The target is the transcriptional modulator of MazE/toxin MazF, from bacteria.

Target sequence: MKRGDVVLAFYPFSSGIGGSRRPALVVQSDFYNDKLANVVIAQITTTAKNAHDRANIPISIGTPLGRQSGLLHDSVVSCINLATIHGGRIDRIIGCLSPDLMKSVDAGLRIALSL

Starting minibinder sequence: HDLVDEWLDLSDDEIRARLRIIGRSPRLREALGDALRRAAVADSDDEKVALLASFLSSAAAVDPADFSADLTTSDYEGEYFIDLLRELRRARNQ

Predicted starting complex, target first:
């Protein structure tokens, strides 16, 4: 598992009973990916509530930049929606983002975190 | 193809029941995910049907001895699969 991998991760329902598997982006550095049982991910959604927000990075699956993502829909990386999850919640890796998309994600993360 | 046509006519609950069986095979889960990722970027409904036919033929040939007790079914892929079958059924019925 590397930074830039797109994974299917388990998200519990708010009820505490059950949940769903949804795509997420690994944003934790590979230094820590090699050392820690937990991983920092950014949420991936199909709808951006603030389409103008520079912390929302679109992924178009039909383009060369998005073809390797493994996503089944055009999607958005939400750089404001970060979570630390246990690696046991990862079902599997389904793809990865291109280096150019990861540059955009990096910029979105800097905006989201004021860095 | 006859196998794809069979699946196009299943109810959502019947599809989910069959997906739970498929989800018990790590190899079939990966094969389904691969077929769906290719279908998501396919240029035509004929190509999507061909990808599904190939997957479904592979799933029909599975030996029960290949099953694992710790399998899970991905909701992301399952929901897309159901939506794709409904899209293809609508196209067939035109």
């Amino acid at each position: 598992m590397k930074r830039g991998d797109v994974v299917l991760a388990f998200y519990p329902f708010s009820s505490g009973i059950g949940g769903s598997r949804r795509p997420a982006l690994v944003v934790q550095s590979d230094f820590y990916n090699d050392k820690l049982a937990n991983v920092v991910i950014a949420q991936i959604t199909t709808t951006a509530k603030n389409a103008h927000d520079r912390a929302n990075i679109p992924i178009s699956i039909g383009t060369p930049l998005g073809r390797q993502s493994g996503l089944l829909h055009d999607s958005v990386v939400s750089c404001i929606n970060l979570a630390t999850i246990h690696g046991g919640r990862i079902d599997r890796i389904i793809g990865c983002l291109s280096p150019d998309l990861m540059k955009s994600v990096d910029a979105g993360l800097r905006i989201a975190l004021s860095l | 193809h006859d196998l794809v046509d069979e699946w196009l006519d299943l109810s959502d609950d019947e599809i989910r029941a069959r997906l739970r069986i498929i989800g018990r095979s790590p190899r079939l889960r990966e094969a389904l995910g691969d077929a769906l990722r290719r279908a998501a970027v396919a240029d035509s409904d004929d190509e999507k049907v061909a990808l599904l036919a190939s997957f479904l033929s592979s799933a029909a040939a599975v030996d029960p001895a290949d099953f694992s007790a710790d399998l899970t079914t991905s909701d992301y892929e399952g929901e897309y699969f159901i939506d794709l079958l409904r899209e293809l059924r609508r196209a067939r019925n035109q």

All structures and outcomes here are computed predictions rather than measurements, and real binding may differ.

## Candidate 1

Binder residues Ala53, in helix 4, and Asp66, in a loop, have no lasting contact with the target. Does Ala53Ser + Asp66Glu weaken binding?

No, it is predicted to strengthen it, and this becomes the template, the best design so far. Neither new residue engages the target, so the effect is probably indirect. Binder Glu30 gains a salt bridge to target Arg92 and binder Asp75 a hydrogen bond to the backbone of target Arg21, while binder Arg37 leaves target Leu72.

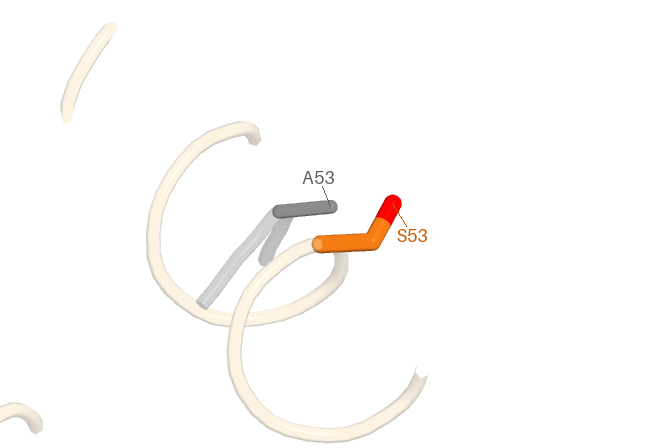
Ala53Ser has its old side chain in gray and its new one in orange, with no target residue (blue in these close-ups) near enough to draw. Each close-up shows one of several predicted models, with close polar atoms joined by dashes; a bond that most other predictions lack is treated as absent in the text.

## Candidate 2

The binder's loop residue Ser74 rests against target Arg21, while its Glu79, in helix 5, has no regular partner. What does Ser74Asp + Glu79Asp do to binding strength?

Predicted strength decreases, and the template stands. Asp74 only grazes target Ser20 and Arg21, and the bonds gained in candidate 1 disappear. Placing an acid near an arginine does not guarantee a salt bridge.

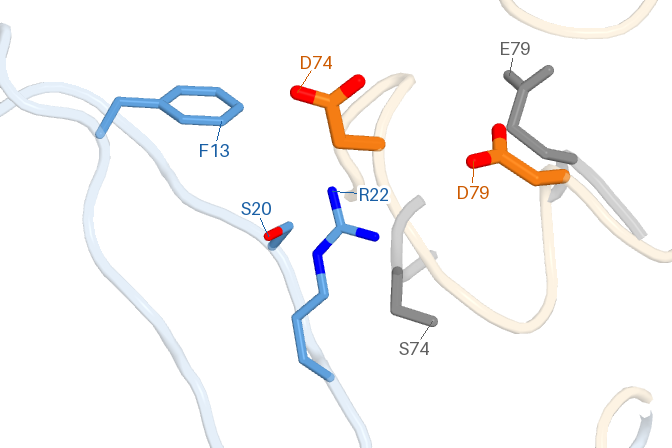
Ser74Asp + Glu79Asp near target Phe13, Ser20 and Arg22, with the old binder laid onto the new pose.

## Candidate 3

In binder helix 5, Tyr76 lies against target Leu8, Pro23 and Leu72 and hydrogen-bonds to the Leu72 backbone. Binder Tyr80 covers target Leu72 and His73, and binder Ser74 meets target Arg21. How does Ser74Gln + Tyr76Leu + Tyr80Asn bind compared with the template?

It is predicted to bind far more weakly, with no reliable docking arrangement. Losing both aromatic rings probably strips much of the cover from this largely nonpolar patch.

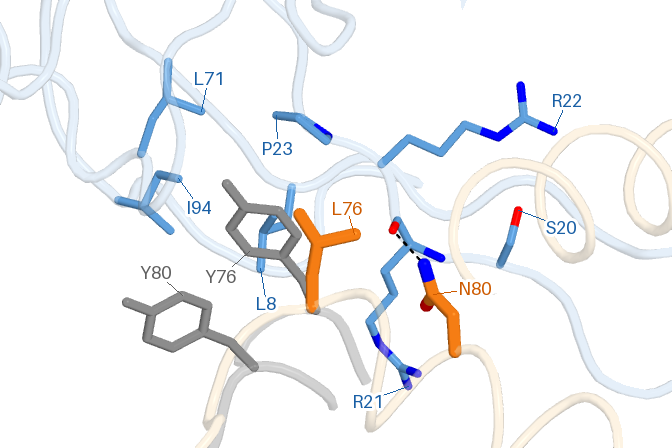
Tyr76Leu + Tyr80Asn with target Leu8, Arg21, Pro23 and Leu71.

## Candidate 4

Binder Glu30, in helix 3, pairs with target Arg92, while binder Ser68 and Asp83 lack steady target contacts. Is Glu30Asp + Ser68Asn + Asp83Glu a poorer binder than the template?

No, it is modelled as about equivalent, and the template is kept. The shorter Asp30 preserves the salt bridge, and Glu83 hydrogen-bonds to target His73 without evident net benefit.

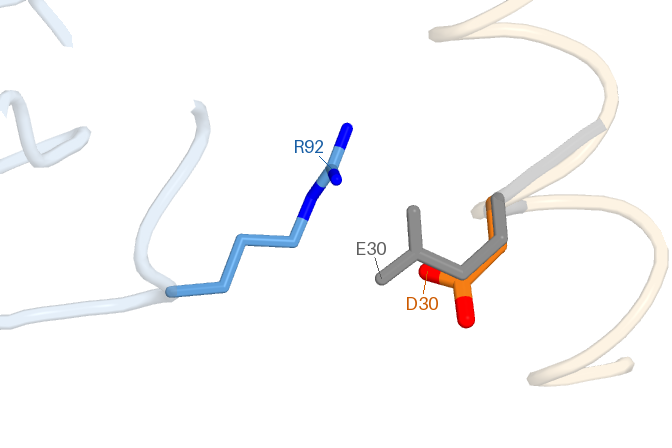
Glu30Asp beside target Arg92.

## Candidate 5

In binder helix 3, Glu30 pairs with target Arg92, Leu36 touches target Leu72, and Ala31 has no target partner. Is Glu30Asp + Ala31Arg + Leu36Ala better, worse or equivalent?

Far worse, by prediction. Ala36 still meets Leu72, but binder Val41 shifts from target Ile61 to Arg67. Target Arg21 loses its bond to binder Asp75 and now has the like-charged binder Arg29 nearby. Since Glu30Asp is tolerated in candidate 4, suspicion falls on the other swaps.

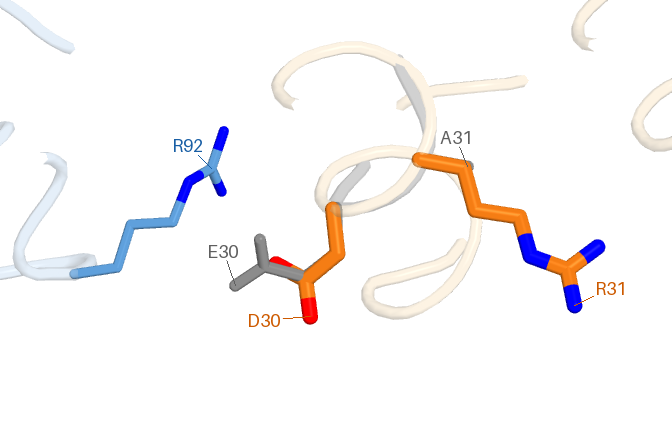
Glu30Asp + Ala31Arg near target Arg92, with the old binder laid onto the new pose.

## Candidate 6

Binder Asp46 and Leu51, in helix 4, and Glu79 make no persistent target contact. Does Asp46Ala + Leu51Ala + Glu79Asp weaken binding?

No, predicted binding looks unaffected, and the swaps are not kept. The contacts are unchanged. Tolerance of Glu79Asp here suggests that Ser74Asp causes the loss in candidate 2.

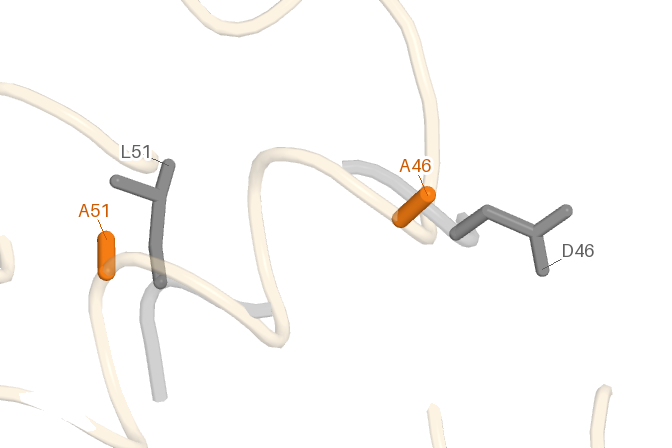
Asp46Ala + Leu51Ala, with no target residue close enough to draw.

## Candidate 7

Binder Glu30 forms a salt bridge with target Arg92, while the binder's loop residues Phe67 and Thr73 have no stable hold on the target. How does Glu30Asp + Phe67Leu + Thr73Val affect binding strength?

Computed strength increases, making this the new template. Asp30 only brushes Arg92, and neither loop residue gains a partner. However, binder Arg37 now lies against target Leu72 and Ile94, and binder Val41 reaches target Arg67, as binder Leu36 eases off Leu72. The loop swaps may reseat helix 3 indirectly, though neither is tested alone.

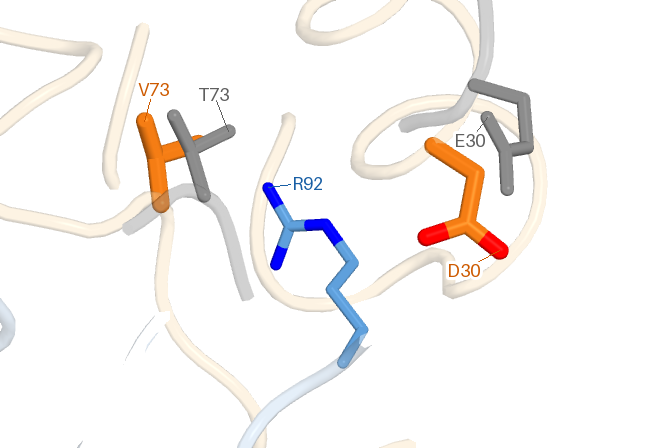
Glu30Asp + Thr73Val with target Arg92.

## Candidate 8

Binder Arg37 stretches across target Gly70, Leu72 and Ile94, hydrogen-bonding to the Ile94 backbone despite the nearby charge of target Arg92. Binder Tyr76 sits among target Leu8, Pro23 and Leu72. How does Arg37Trp + Tyr76Leu compare with the template?

It is expected to bind much more weakly, and no convincing complex emerges. Leucine cannot supply tyrosine's side-chain hydrogen bond, and rigid tryptophan may not fit where flexible arginine does.

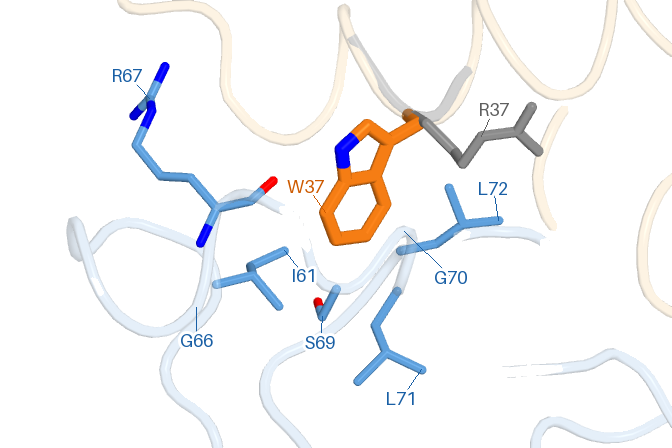
Arg37Trp, laid onto the earlier pose, near target Ile61, Arg67, Gly70 and Leu72.

## Candidate 9

Binder Leu36 skims target Leu72, binder Tyr76 bonds to that residue's backbone, and binder Glu77 pairs with target Arg92. Is Leu36Phe + Tyr76Arg + Glu77Gly a poorer binder than the template?

Yes, far poorer in the prediction, which cannot place it reliably. Arginine would bring charge to a nonpolar patch, while glycine removes the acid and may loosen helix 5.

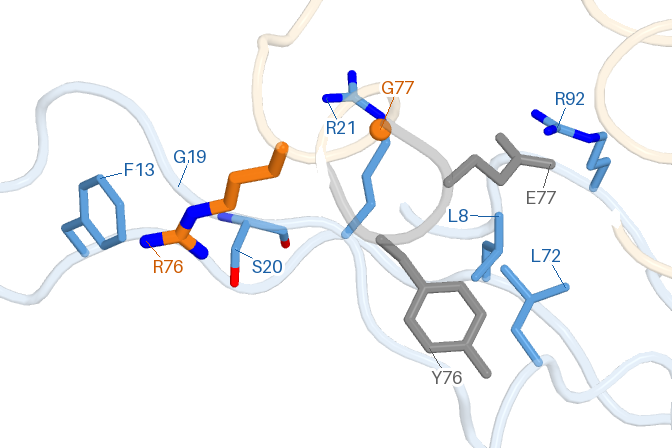
Tyr76Arg + Glu77Gly, laid onto the earlier pose, near target Leu8, Arg21, Leu72 and Arg92.

## Candidate 10

Binder Asp30 hardly reaches target Arg92, and binder Tyr80 leans on target Leu72 and His73. Is Asp30Glu + Tyr80Asp better, worse or equivalent?

Much worse, as modelled, with no well-defined binding position. Glu30 is present in earlier templates, so Tyr80Asp is the likelier cause: it trades a broad ring for a small charged group beside a leucine.

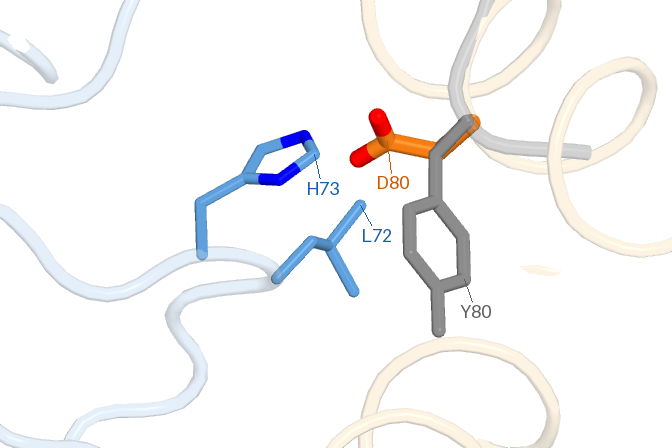
Tyr80Asp, laid onto the earlier pose, beside target Leu72 and His73.

## Candidate 11

Binder Arg29 forms a salt bridge with target Asp91, close to target Arg92. Binder Asp30 and Leu36 lightly touch target Arg92 and Leu72, respectively. Does Arg29Tyr + Asp30Asn + Leu36Ile weaken binding?

Yes, it is predicted to. Yet Tyr29 hydrogen-bonds to Asp91, both Tyr29 and Asn30 bond to Arg92, Ile36 settles against Leu72, and binder Glu77 meets target Leu8. The lost salt bridge may outweigh these gains, but the contacts do not clearly explain the result.

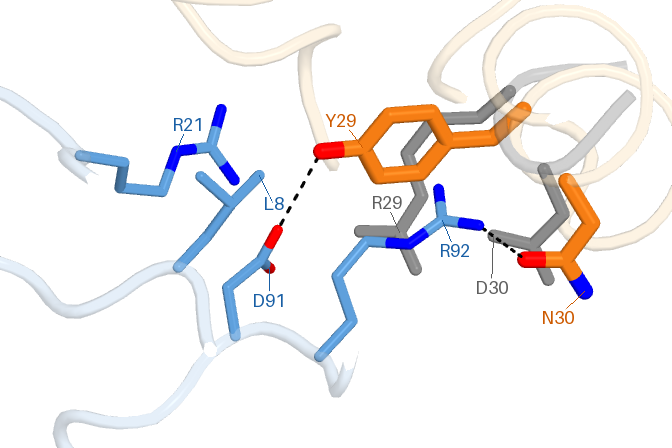
Arg29Tyr + Asp30Asn with target Leu8, Arg21, Asp91 and Arg92.

## Candidate 12

Binder Val41 nestles against target Ile61 and Arg67, binder Tyr80 covers target Leu72 and His73, and binder Asp30 grazes target Arg92. What is the impact of Asp30Gln + Val41Gln + Tyr80Ile on binding strength?

Predicted strength falls sharply. Ile80 keeps the tyrosine's partners, but Gln41 loses Ile61 and scarcely meets Arg67. Binder Arg37 leaves target Gly70 and Leu72, and binder Arg29 loses its bridge to target Asp91. A polar residue at 41 may unseat helix 3, though the missing ring at 80 could also matter.

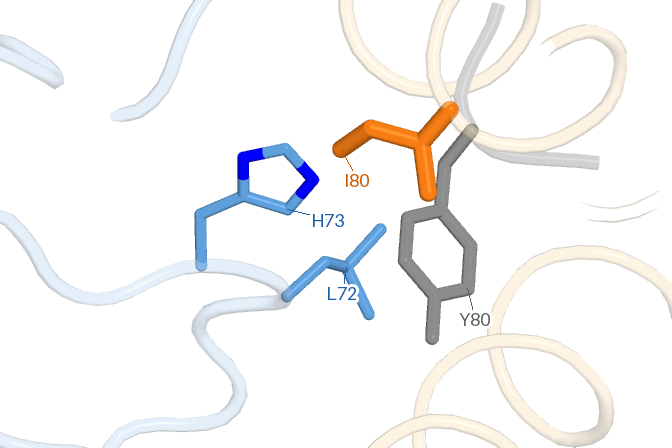
Tyr80Ile beside target Leu72 and His73.

## Candidate 13

Binder Arg29 and Glu77 pair with target Asp91 and Arg92, respectively, while binder Arg37 spans target Gly70, Leu72 and Ile94. How does Arg29Met + Arg37Tyr + Glu77Lys bind relative to the template?

It is computed to bind far more weakly, and its placement is uncertain. Neither salt bridge can survive these swaps, and Lys77 probably repels Arg92.

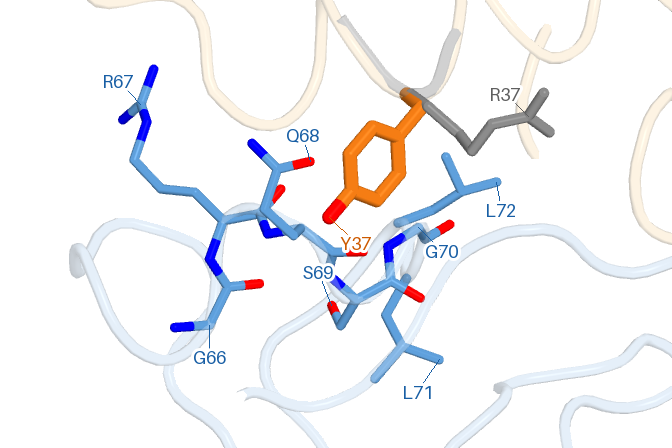
Arg37Tyr, laid onto the earlier pose, near target Arg67, Gly70 and Leu72.

## Candidate 14

Binder Arg29 pairs with target Asp91, and binder Ala40 abuts target Leu72. Binder Asp75 touches target Ser20 and bonds to the neighbouring Arg21 backbone. Is Arg29Tyr + Ala40Val + Asp75Glu a poorer binder than the template?

Yes, it is predicted to be much poorer, with no dependable bound structure. Candidate 11 still docks with Tyr29, which points toward crowding by Val40 or excess length in Glu75.

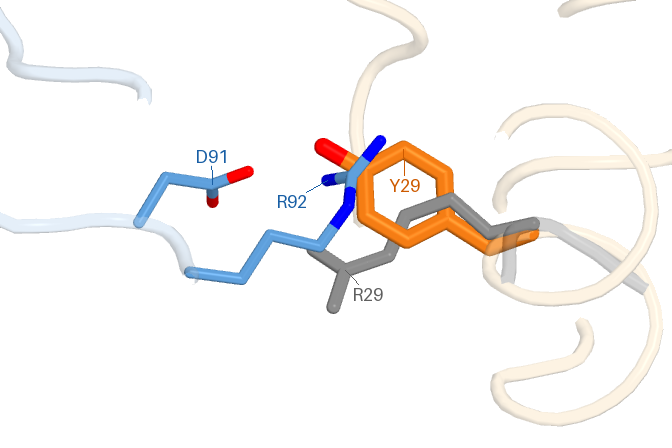
Arg29Tyr, laid onto the earlier pose, beside target Asp91 and Arg92.

## Candidate 15

Target Arg92 pairs with binder Glu77 and faintly contacts binder Asp30, while target Leu72 meets binder Ala40. Is Asp30Phe + Ala40Val + Glu77Arg better, worse or equivalent?

Far worse, according to the prediction, which yields no trustworthy complex. Removing the acids near Arg92 and adding a positive charge plausibly turns attraction into repulsion, and Val40 may again be too bulky.

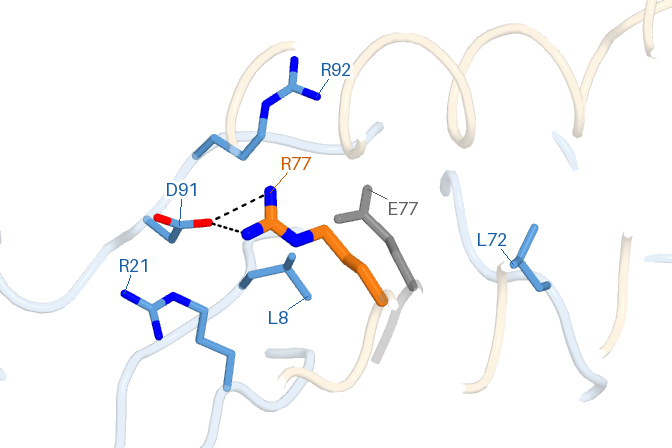
Glu77Arg with target Leu8, Arg21, Leu72, Asp91 and Arg92.

## Candidate 16

Binder Tyr80 rests on target Leu72 and His73, whereas binder Val49 and Ser68 have no regular target partners. Does Val49Phe + Ser68Asn + Tyr80His weaken binding?

Yes, the modelled loss is large. His80 retains Leu72 but not His73, and binder Arg37 stops packing against target Ile94, although binder Leu36 regains Leu72. The smaller, more polar ring probably covers this surface less well, but Phe49 could also disturb the binder's fold.

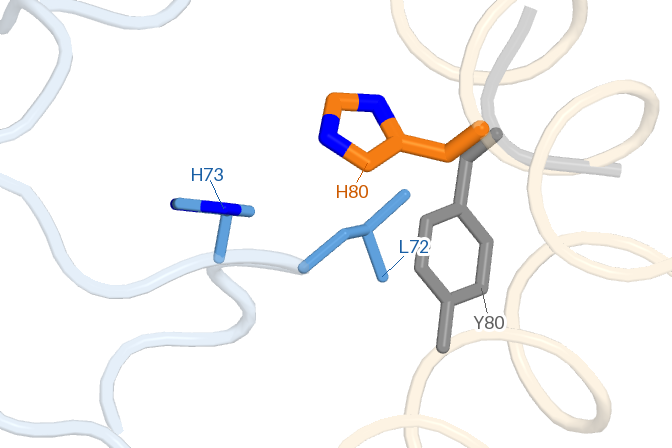
Tyr80His beside target Leu72 and His73.

## Candidate 17

Binder Arg37, Asp75 and Tyr76 hydrogen-bond to the target backbone at Ile94, Arg21 and Leu72, respectively. What does Arg37Glu + Asp75Glu + Tyr76Phe do to binding strength?

Expected strength drops steeply, leaving the binding position unresolved. Each swap threatens one of those bonds: Glu37 lacks arginine's donors, Glu75 moves the acid outward, and Phe76 has no hydroxyl. Their shares of the loss cannot be separated.

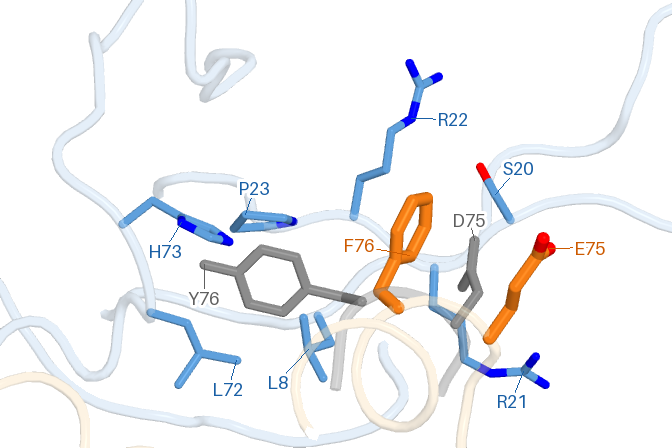
Asp75Glu + Tyr76Phe, laid onto the earlier pose, near target Leu8, Ser20, Arg21, Pro23 and Leu72.

## Candidate 18

The binder's loop residue Thr72 just reaches target Arg21, while binder Asp83 and Asn93, in helix 5, make no lasting target contact. How does Thr72Ser + Asp83Glu + Asn93Asp bind compared with the template?

It is predicted to bind more tightly and becomes the template. Ser72 hydrogen-bonds to Arg21 through backbone and side chain, and the backbone of binder Val73 joins in. Binder Arg37 also no longer sits close to the like charge of target Arg92. Glu83 only skims target His73, and Asp93 stays unengaged. Removing threonine's methyl group may let the loop approach more closely, though that swap is not isolated.

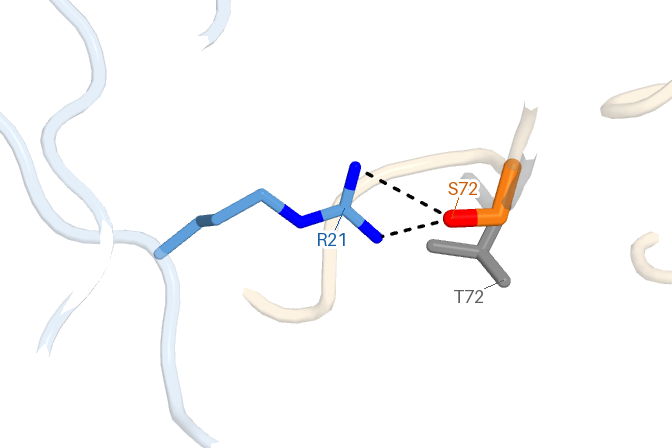
Thr72Ser beside target Arg21.

## Candidate 19

Binder Asp75 now hydrogen-bonds to target Ser20 and the Arg21 backbone, and forms a salt bridge with target Arg22. Binder Tyr76 still contacts target Leu8, Pro23 and Leu72. Is Asp75Gln + Tyr76Val a poorer binder than the template?

Yes, far poorer by prediction, with no credible docking. Neutral glutamine cannot keep the salt bridge, and valine is probably too short to fill the tyrosine's place.

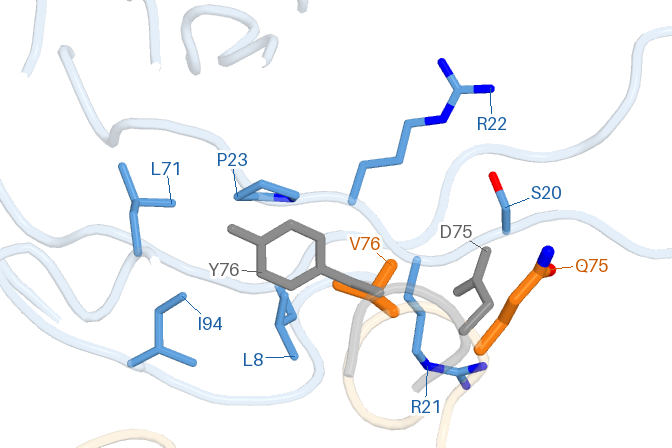
Asp75Gln + Tyr76Val with target Leu8, Ser20, Arg21, Arg22 and Pro23.

## What the predictions favor

Candidate 18 is the best design overall, predicted to bind far better than the start. It carries Glu30Asp + Ala53Ser + Asp66Glu + Phe67Leu + Thr72Ser + Thr73Val + Asp83Glu + Asn93Asp.

Final sequence: HDLVDEWLDLSDDEIRARLRIIGRSPRLRDALGDALRRAAVADSDDEKVALLSSFLSSAAAVDPAELSADLSVSDYEGEYFIELLRELRRARDQ

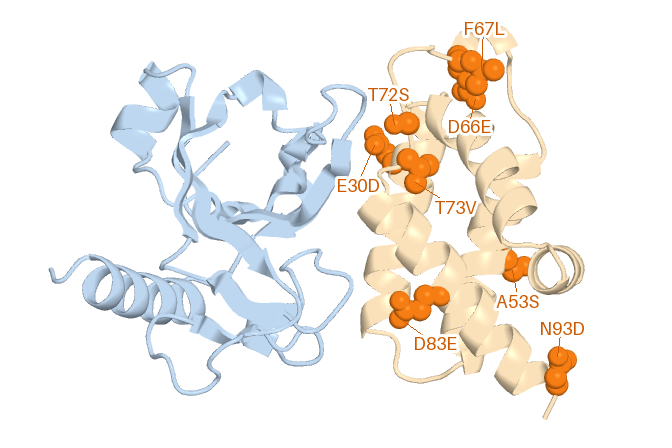
The final complex, with the target pale blue, the binder pale orange and side chains that differ from the start as orange spheres.

The predictions favor a binder that surrounds target Leu72. Binder helix 5 supplies Tyr76, which also covers target Leu8 and Pro23 and bonds to the Leu72 backbone, and Tyr80, which extends to target His73. Binder helix 3 adds the long, flexible Arg37 and the small Ala40, with nonpolar Val41 against target Ile61 and Arg67.

Around this patch, they favor complementary polar groups: a short acid at binder 75 for target Ser20 through Arg22, and acids at binder 77 and 79 for target Arg92 and Arg22, respectively. Small serines at binder 72 and 74 suit the loop beside target Arg21.

Predicted gains come from modest swaps at the rim or away from the interface. Because swaps come in groups, individual effects remain inferences, but the predictions argue against replacing either tyrosine or Arg37, lengthening Asp75, enlarging Ala40, making position 41 polar, or placing an acid at 74 or a positive charge at 77.